Scientist: A lone tryptophan sits in a loop of the site we are examining, on a GCN5-related N-acetyltransferase from the Parcubacteria group. The binder is a 92-residue minibinder.

The target is: MGKKKDTSLSFAIVLREGDEMIGVTSTRNIDHRQGTAVGGILIGRKDLWGTGVGTEATMLSLYYAFTTLNLRKVCSSVYAFNERSIAYQKKCGFREEGRLIRQHRHEFDWVDEILLAVFAEDFQPLWEKFAKDLPE

The starting design is: LYLRKGDADLAADVLEVIFGLINPGIDHIHEPNFENPEARAGLRRLSEQALRFVLSVLRQERPRLRNAETRRSNRRLIEFVEELIEERRRRR

Folding the sequences together gives this model.
Amino acid sequence: MGKKKDTSLSFAIVLREGDEMIGVTSTRNIDHRQGTAVGGILIGRKDLWGTGVGTEATMLSLYYAFTTLNLRKVCSSVYAFNERSIAYQKKCGFREEGRLIRQHRHEFDWVDEILLAVFAEDFQPLWEKFAKDLPE
Amino acid sequence: LYLRKGDADLAADVLEVIFGLINPGIDHIHEPNFENPEARAGLRRLSEQALRFVLSVLRQERPRLRNAETRRSNRRLIEFVEELIEERRRRR
């Protein structure tokens, strides 16, 4: 029984102004049989946190996952103390599916891991609302 | 914003090797391995733009590091990336 590590896909997140790479999307463990993957993003410019950039990047990545990759469910996980990440993921339709108690060592403490997921059918109406405001 | 392929797969691989899974949070990266030789090999293959991005991540993470050895290895990696960027600049 092997993990499927044969399929992963990453994109640079780029600001249109100046064509600056500010982050990376990651879609890992793509399993076309189950229609699932694990998603994540990283925004490397701290001054852009809280400005909607994370939400926009996540919406774009999910659109690709649900339309081009034809997935049905994208999973994510986040440390419980990372309130910003949890908030923007929920705005993109992610919902909590579970919580792993004291799953990881973080420096000198044990921290919980929150399991999140979003389904294509729950994403679709959010995308339609989001897409109305996209530039041409 | 837009999404671009470029050397993003390689950049993502480098970050995953250093930080484990790319942390789902945009403001926190956990239990980093700044000494991993695969990360250094990958960095040598990145474009200047991707190197500058990785550099920003390494610098942004530094204030959250409490372990002295981790902070030292982070600094060494920052210096390595800075030199790679300078090499690219000299070749332009």

How do they fit together?

Colleague: Every structure and every verdict on binding here comes from computation, not measurement. The binder's first strand pairs with the target strand carrying A12 and V14, its third helix lies across target M21 and L42 toward that tryptophan, W49, and a long loop reaches target S85. Each mutant builds on the current lead, initially this design.

Scientist: Binder Y2 touches target V14 and R16 and hydrogen-bonds to D19, while binder F53 covers target M21 through V24, L42 and G44. How does Y2R/F53Q look for binding?

Colleague: Very poor; predicted binding deteriorates sharply, and no reliable bound arrangement emerges. Losing aromatic contact is a plausible cause, though this pair cannot apportion the blame.

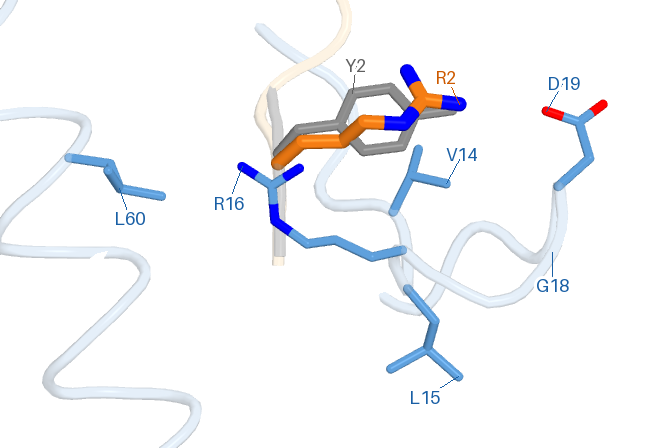
Y2R near target V14, R16 and D19, with the old side chain gray, the new one orange and target residues blue. In every panel, a dashed line is a polar contact in that particular model; the text counts only contacts that most of the models share.

Scientist: Binder L3 nestles among target F11, I13, T25 and L60, and binder Q49 touches target M21 and hydrogen-bonds to the D19 backbone. How does binding shift, if at all, with L3N/Q49S?

Colleague: It shifts far downward in the prediction, leaving the binder's placement uncertain. A polar asparagine probably suits that greasy patch badly, although the shorter serine may contribute.

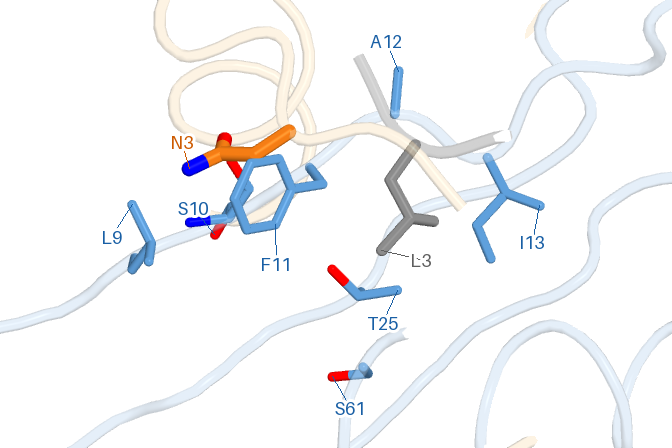
L3N, laid onto the earlier design's pose, near target F11, I13 and T25.

Scientist: In the binder's loop, P24 touches target S77 and bonds through its backbone to S85, while H30 grazes target R105. With P24Y/H30V, is binding tightened or loosened?

Colleague: Loosened, by the look of the model. The tyrosine reaches many target residues, including G40, I41, Q89 and F94, but the valine has no stable partner and binder L21 leaves target R28. Broader contact does not help here, and either substitution could be responsible.

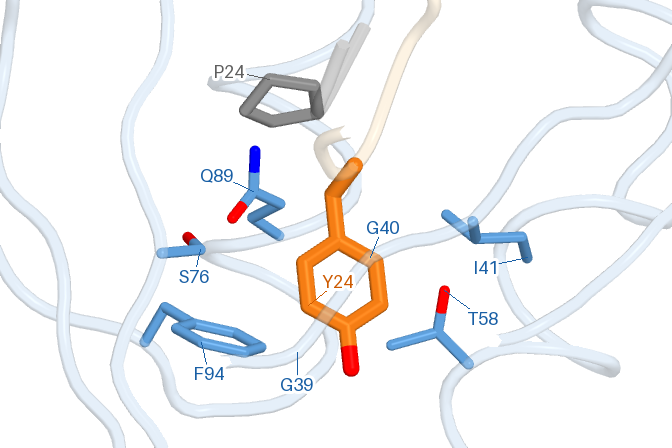
P24Y among target G40, I41, Q89 and F94.

Scientist: True or false: with F53Q alone, removing the ring that covers target G23 and its neighbors, the binder no longer binds as well as the current lead.

Colleague: True, it is predicted to bind far less well, with no dependable docking. This substitution is damaging by itself. Target G23 and G44 lack side chains, so they probably offer a flat surface that suits a ring better than a polar amide.

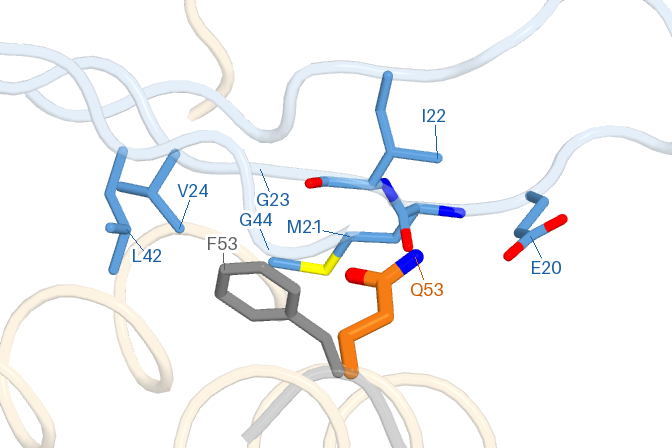
F53Q, laid onto the earlier design's pose, near target M21, G23, L42 and G44.

Scientist: Binder E31 brushes target H106 and E107, and binder V57 rests against target L42. How does E31R/V57W look?

Colleague: Poor; modelled binding deteriorates. The arginine makes no lasting contact. The tryptophan touches target L42 and G44, while binder F53 loses L42. The large ring may crowd its neighbor on the helix, but the charge reversal cannot be excluded.

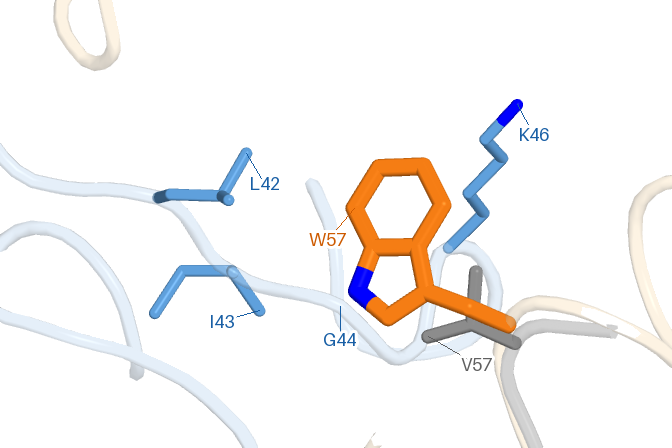
V57W near target L42 and G44, with the old binder laid onto the new pose.

Scientist: Binder H30 only skims target R105. Can you tell me how binding shifts with H30Y?

Colleague: It shifts downward, as computed. The tyrosine just reaches target Y79 and H106, while binder K5 loses target L9 and binder L21 loses target R28. Perhaps the larger ring disturbs the loop without finding a useful surface.

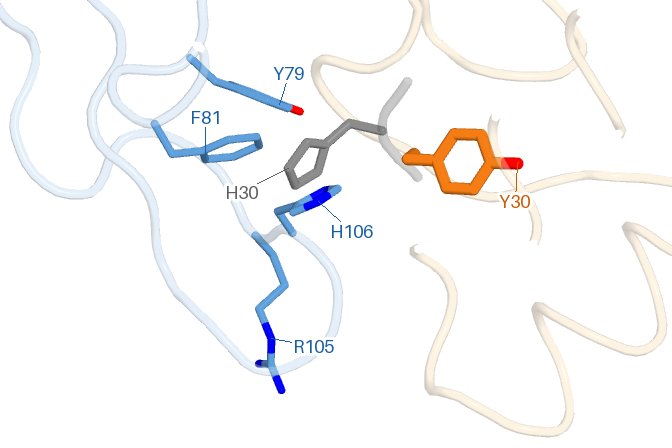
H30Y near target Y79, R105 and H106.

Scientist: Binder K5, just past the first strand, lies against target L9 and F11 and hydrogen-bonds to the S10 backbone. Does K5Y tighten or loosen binding?

Colleague: It loosens predicted binding. Of those partners, tyrosine keeps only F11. Lysine's flexible chain and terminal amine seem better suited to reaching that backbone.

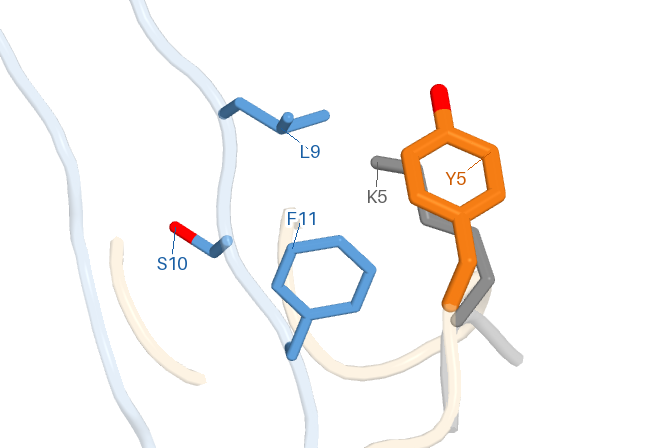
K5Y beside target L9, S10 and F11.

Scientist: Binder R4 pairs backbone to backbone with target A12 and touches V14. True or false: R4M weakens binding.

Colleague: False; it is expected to bind about as well. Methionine preserves both interactions, suggesting that this strand position needs its backbone and some nonpolar length more than a charge.

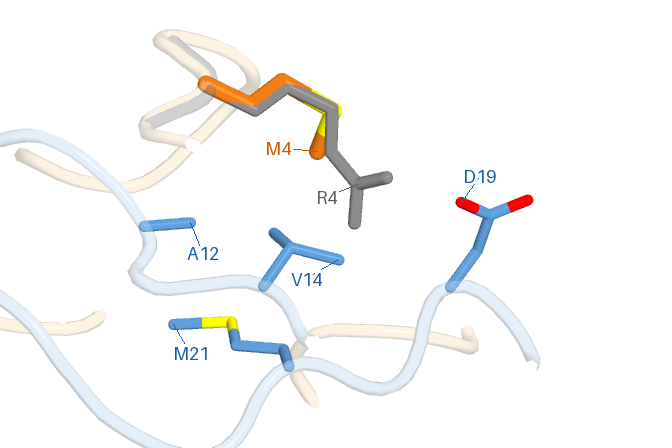
R4M near target A12 and V14.

Scientist: Binder Y2 offers its hydroxyl to target D19, and binder R64, on the third helix, grazes target E107. How does Y2F/R64D look?

Colleague: Very poor; computed binding falls steeply. Phenylalanine keeps the strand pairing and the contacts with target V14 and R16 but loses the D19 bond. Aspartate has no steady partner and might be repelled by target E107, so the lost bond cannot simply be blamed.

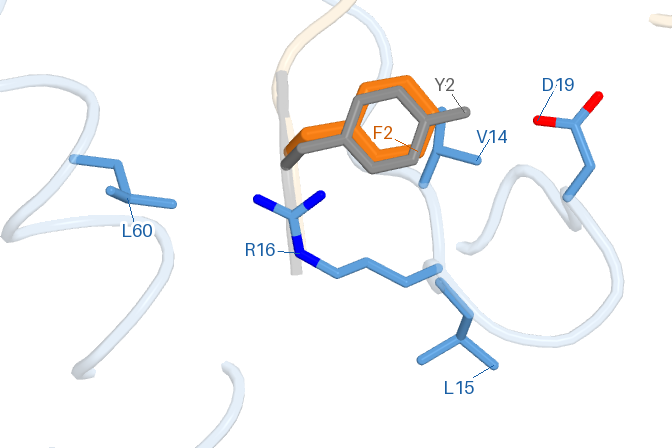
Y2F near target V14, R16 and D19.

Scientist: Binder Q60 touches target K46 and W49 and hydrogen-bonds to the K46 backbone, while binder H30 has its glancing contact with target R105. How does binding shift with H30Q/Q60R?

Colleague: It shifts upward in the prediction, and this becomes the current lead. Arginine still lies against target K46 and W49 but bonds to the I43 backbone, while glutamine 30 has no lasting contact. Binder I26 also gains target V78 and Y79. Arginine's reach and its compatibility with aromatic rings may help, though neither substitution can take sole credit.

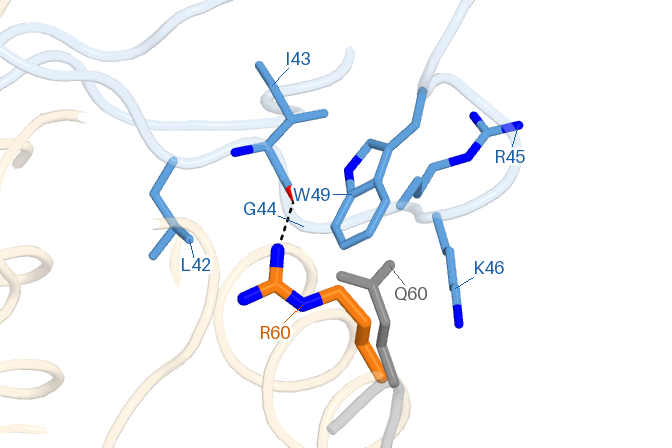
Q60R near target I43, K46 and W49.

Scientist: Binder L21, in the loop, leans on target R28. With L21P added, is binding tightened or loosened?

Colleague: Tightened, going by the model, so L21P joins H30Q/Q60R in the current lead. Proline hardly meets R28, but binder I22 gains target S26 and I41, and binder P24 gains target Q89. The loop gives up contacts with target S77, V78 and Y79 through N23 and I26. Proline's restricted backbone probably settles its neighbors into a better arrangement.

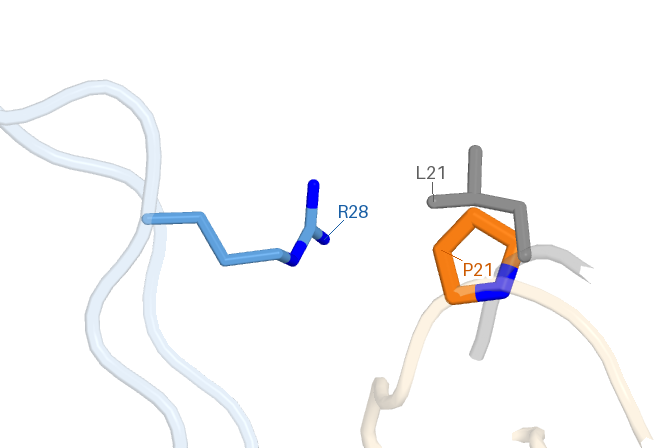
L21P beside target R28.

Scientist: In this lead, binder F53 still covers the target patch around G23 and L42. True or false: F53Q leaves it binding less well.

Colleague: True, predicted binding is far weaker, and again no trustworthy complex appears. The gains elsewhere apparently cannot replace that aromatic anchor.

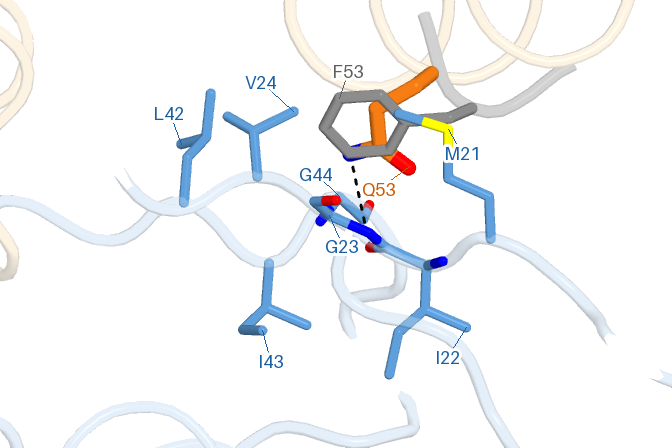
F53Q near target M21, G23, V24 and L42.

Scientist: Binder P24 now sits against target G40 and Q89. How does P24E look?

Colleague: Unremarkable, with modelled binding about unchanged. Glutamate touches target V78 and Q89 and hydrogen-bonds to S85 and Y88, but binder I22 loses target I41 and its backbone bond to R28. The gains and losses may cancel.

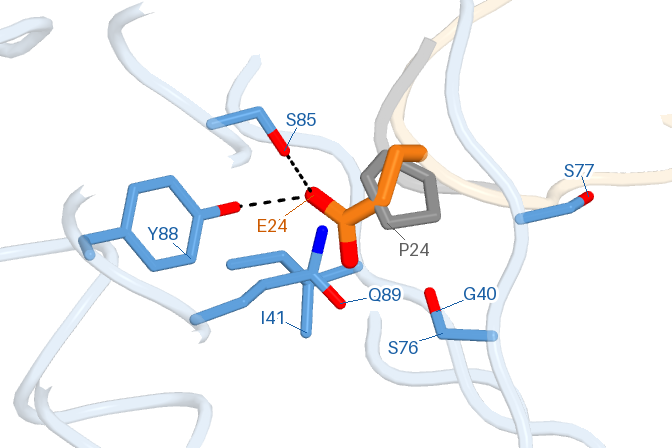
P24E near target S85, Y88 and Q89.

Scientist: Binder L1 contacts target I13, L15, V53, E56 and A57, with a backbone bond to E56. Binder H28 touches target Y79 and bonds to it through its backbone. Does binding shift with L1M/H28P?

Colleague: It doesn't shift appreciably in the prediction. Methionine keeps most of the patch, losing V53 and the E56 bond. Proline lets go of Y79, but binder G25 forms a backbone pairing with that residue, which may compensate.

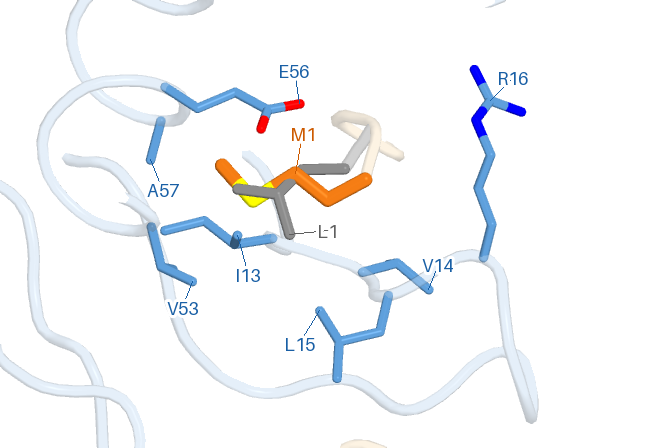
L1M among target I13, L15, E56 and A57.

Scientist: Binder A11, on the first helix, brushes target M21, and binder Q49 bonds to the target D19 backbone. Is binding tightened or loosened by A11E/Q49D?

Colleague: Greatly loosened, as computed. Glutamate rests against M21, aspartate loses the bond, and binder L3 and A8 lose target T25 and A12 respectively. Aspartate cannot donate a hydrogen bond as glutamine does, and either new acid could be unwelcome near target D19 and E20.

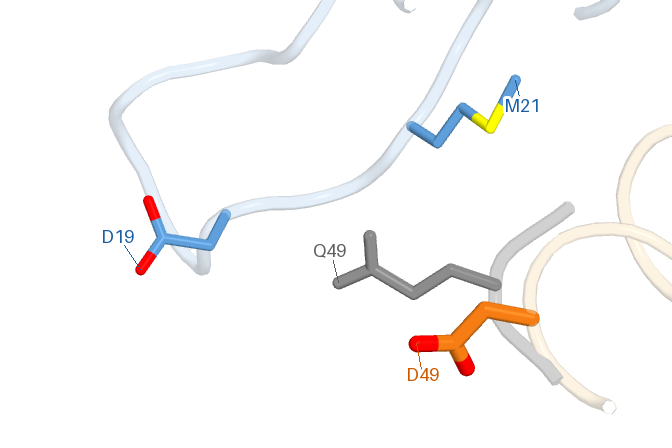
Q49D near target D19 and M21.

Scientist: Binder S56, on the third helix, lightly touches target G44 and R45. True or false: S56N binds less well than the current lead.

Colleague: False; expected binding is about the same. Asparagine merely skims those residues and target E20, so this small polar exchange probably has little to disturb.

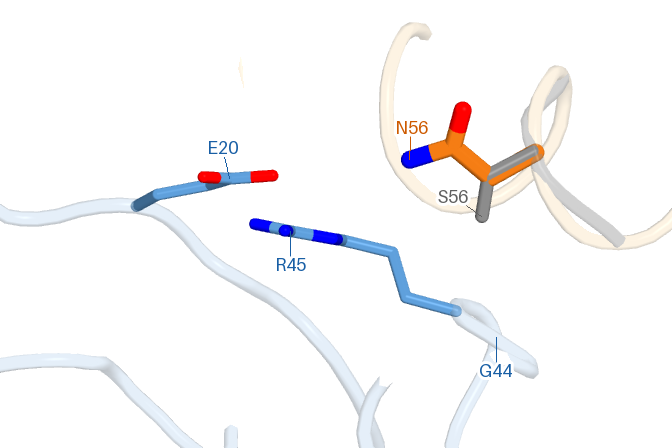
S56N near target E20, G44 and R45.

Scientist: Binder K5 still touches target F11 and bonds to the S10 backbone. How does K5E look?

Colleague: Poor; predicted binding deteriorates. Like tyrosine, glutamate keeps F11 and loses the backbone bond, which supports the idea that lysine's amine matters here.

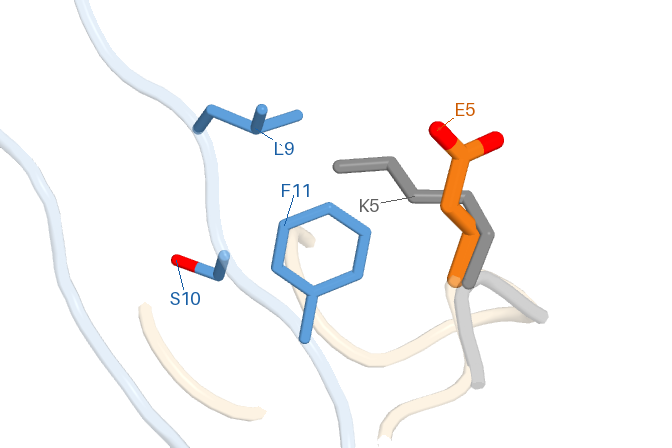
K5E beside target L9, S10 and F11.

Scientist: Binder L15, on the first helix, meets target L42. How does binding shift, if at all, with L15I?

Colleague: It holds about level in the model. Isoleucine also meets L42, and although some loop contacts rearrange, either branched hydrophobic side chain seems adequate.

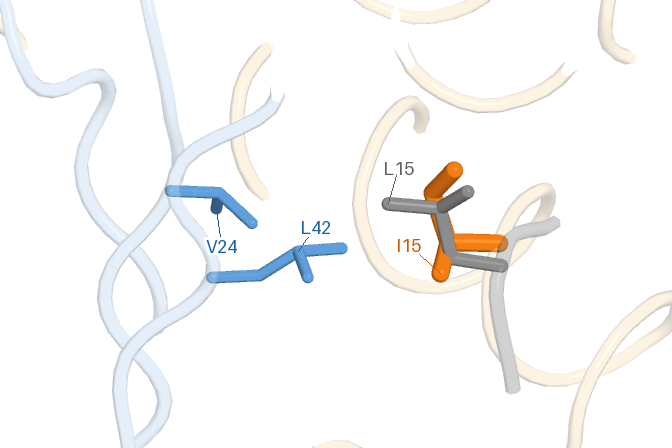
L15I near target V24 and L42.

Scientist: Binder Y2 retains its contacts with target V14 and R16 and its bond to D19. With Y2H, is binding tightened or loosened?

Colleague: Seemingly neither, according to the prediction. Histidine keeps the strand pairing and both contacts without the D19 bond. That bond therefore looks dispensable, which casts suspicion on R64D in the earlier Y2F/R64D mutant without proving it responsible.

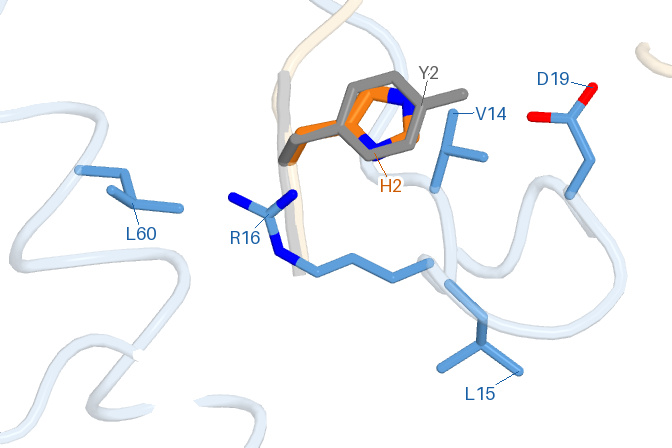
Y2H near target V14, R16 and D19.

Scientist: Which design comes out best overall?

Colleague: The one carrying L21P/H30Q/Q60R. It is predicted to bind far better than the starting design, with a confidently modelled interface.

Its sequence is: LYLRKGDADLAADVLEVIFGPINPGIDHIQEPNFENPEARAGLRRLSEQALRFVLSVLRRERPRLRNAETRRSNRRLIEFVEELIEERRRRR

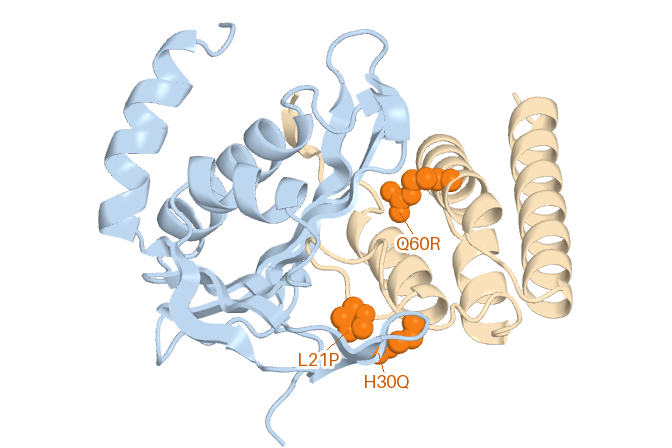
The whole final complex, with the target pale blue, the binder pale orange and side chains that differ from the start as orange spheres.

Scientist: So what does this target want from a binder?

Colleague: The predictions favor a strand paired with target A12 and V14, with hydrophobic side chains at binder positions 1 and 3, tyrosine or histidine at 2, and lysine at 5 reaching the target S10 backbone. On the third helix, they favor F53 over the patch around target G23, the best-supported requirement, with Q49 bonding to the target D19 backbone and V57 against target L42. R60 beside target W49 is favored in combination with binder Q30, as is proline at 21 to shape the loop.

Binder positions 4, 15, 24 and 56 each tolerate an alternative without predicted gain. The substitutions to avoid are glutamine at 53, tyrosine or glutamate at 5, and tyrosine at 30. Less certainly, since they come paired with other changes, the predictions also disfavor a polar residue at 3, bulky rings at 24 or 57, and new acids facing target D19 or E107.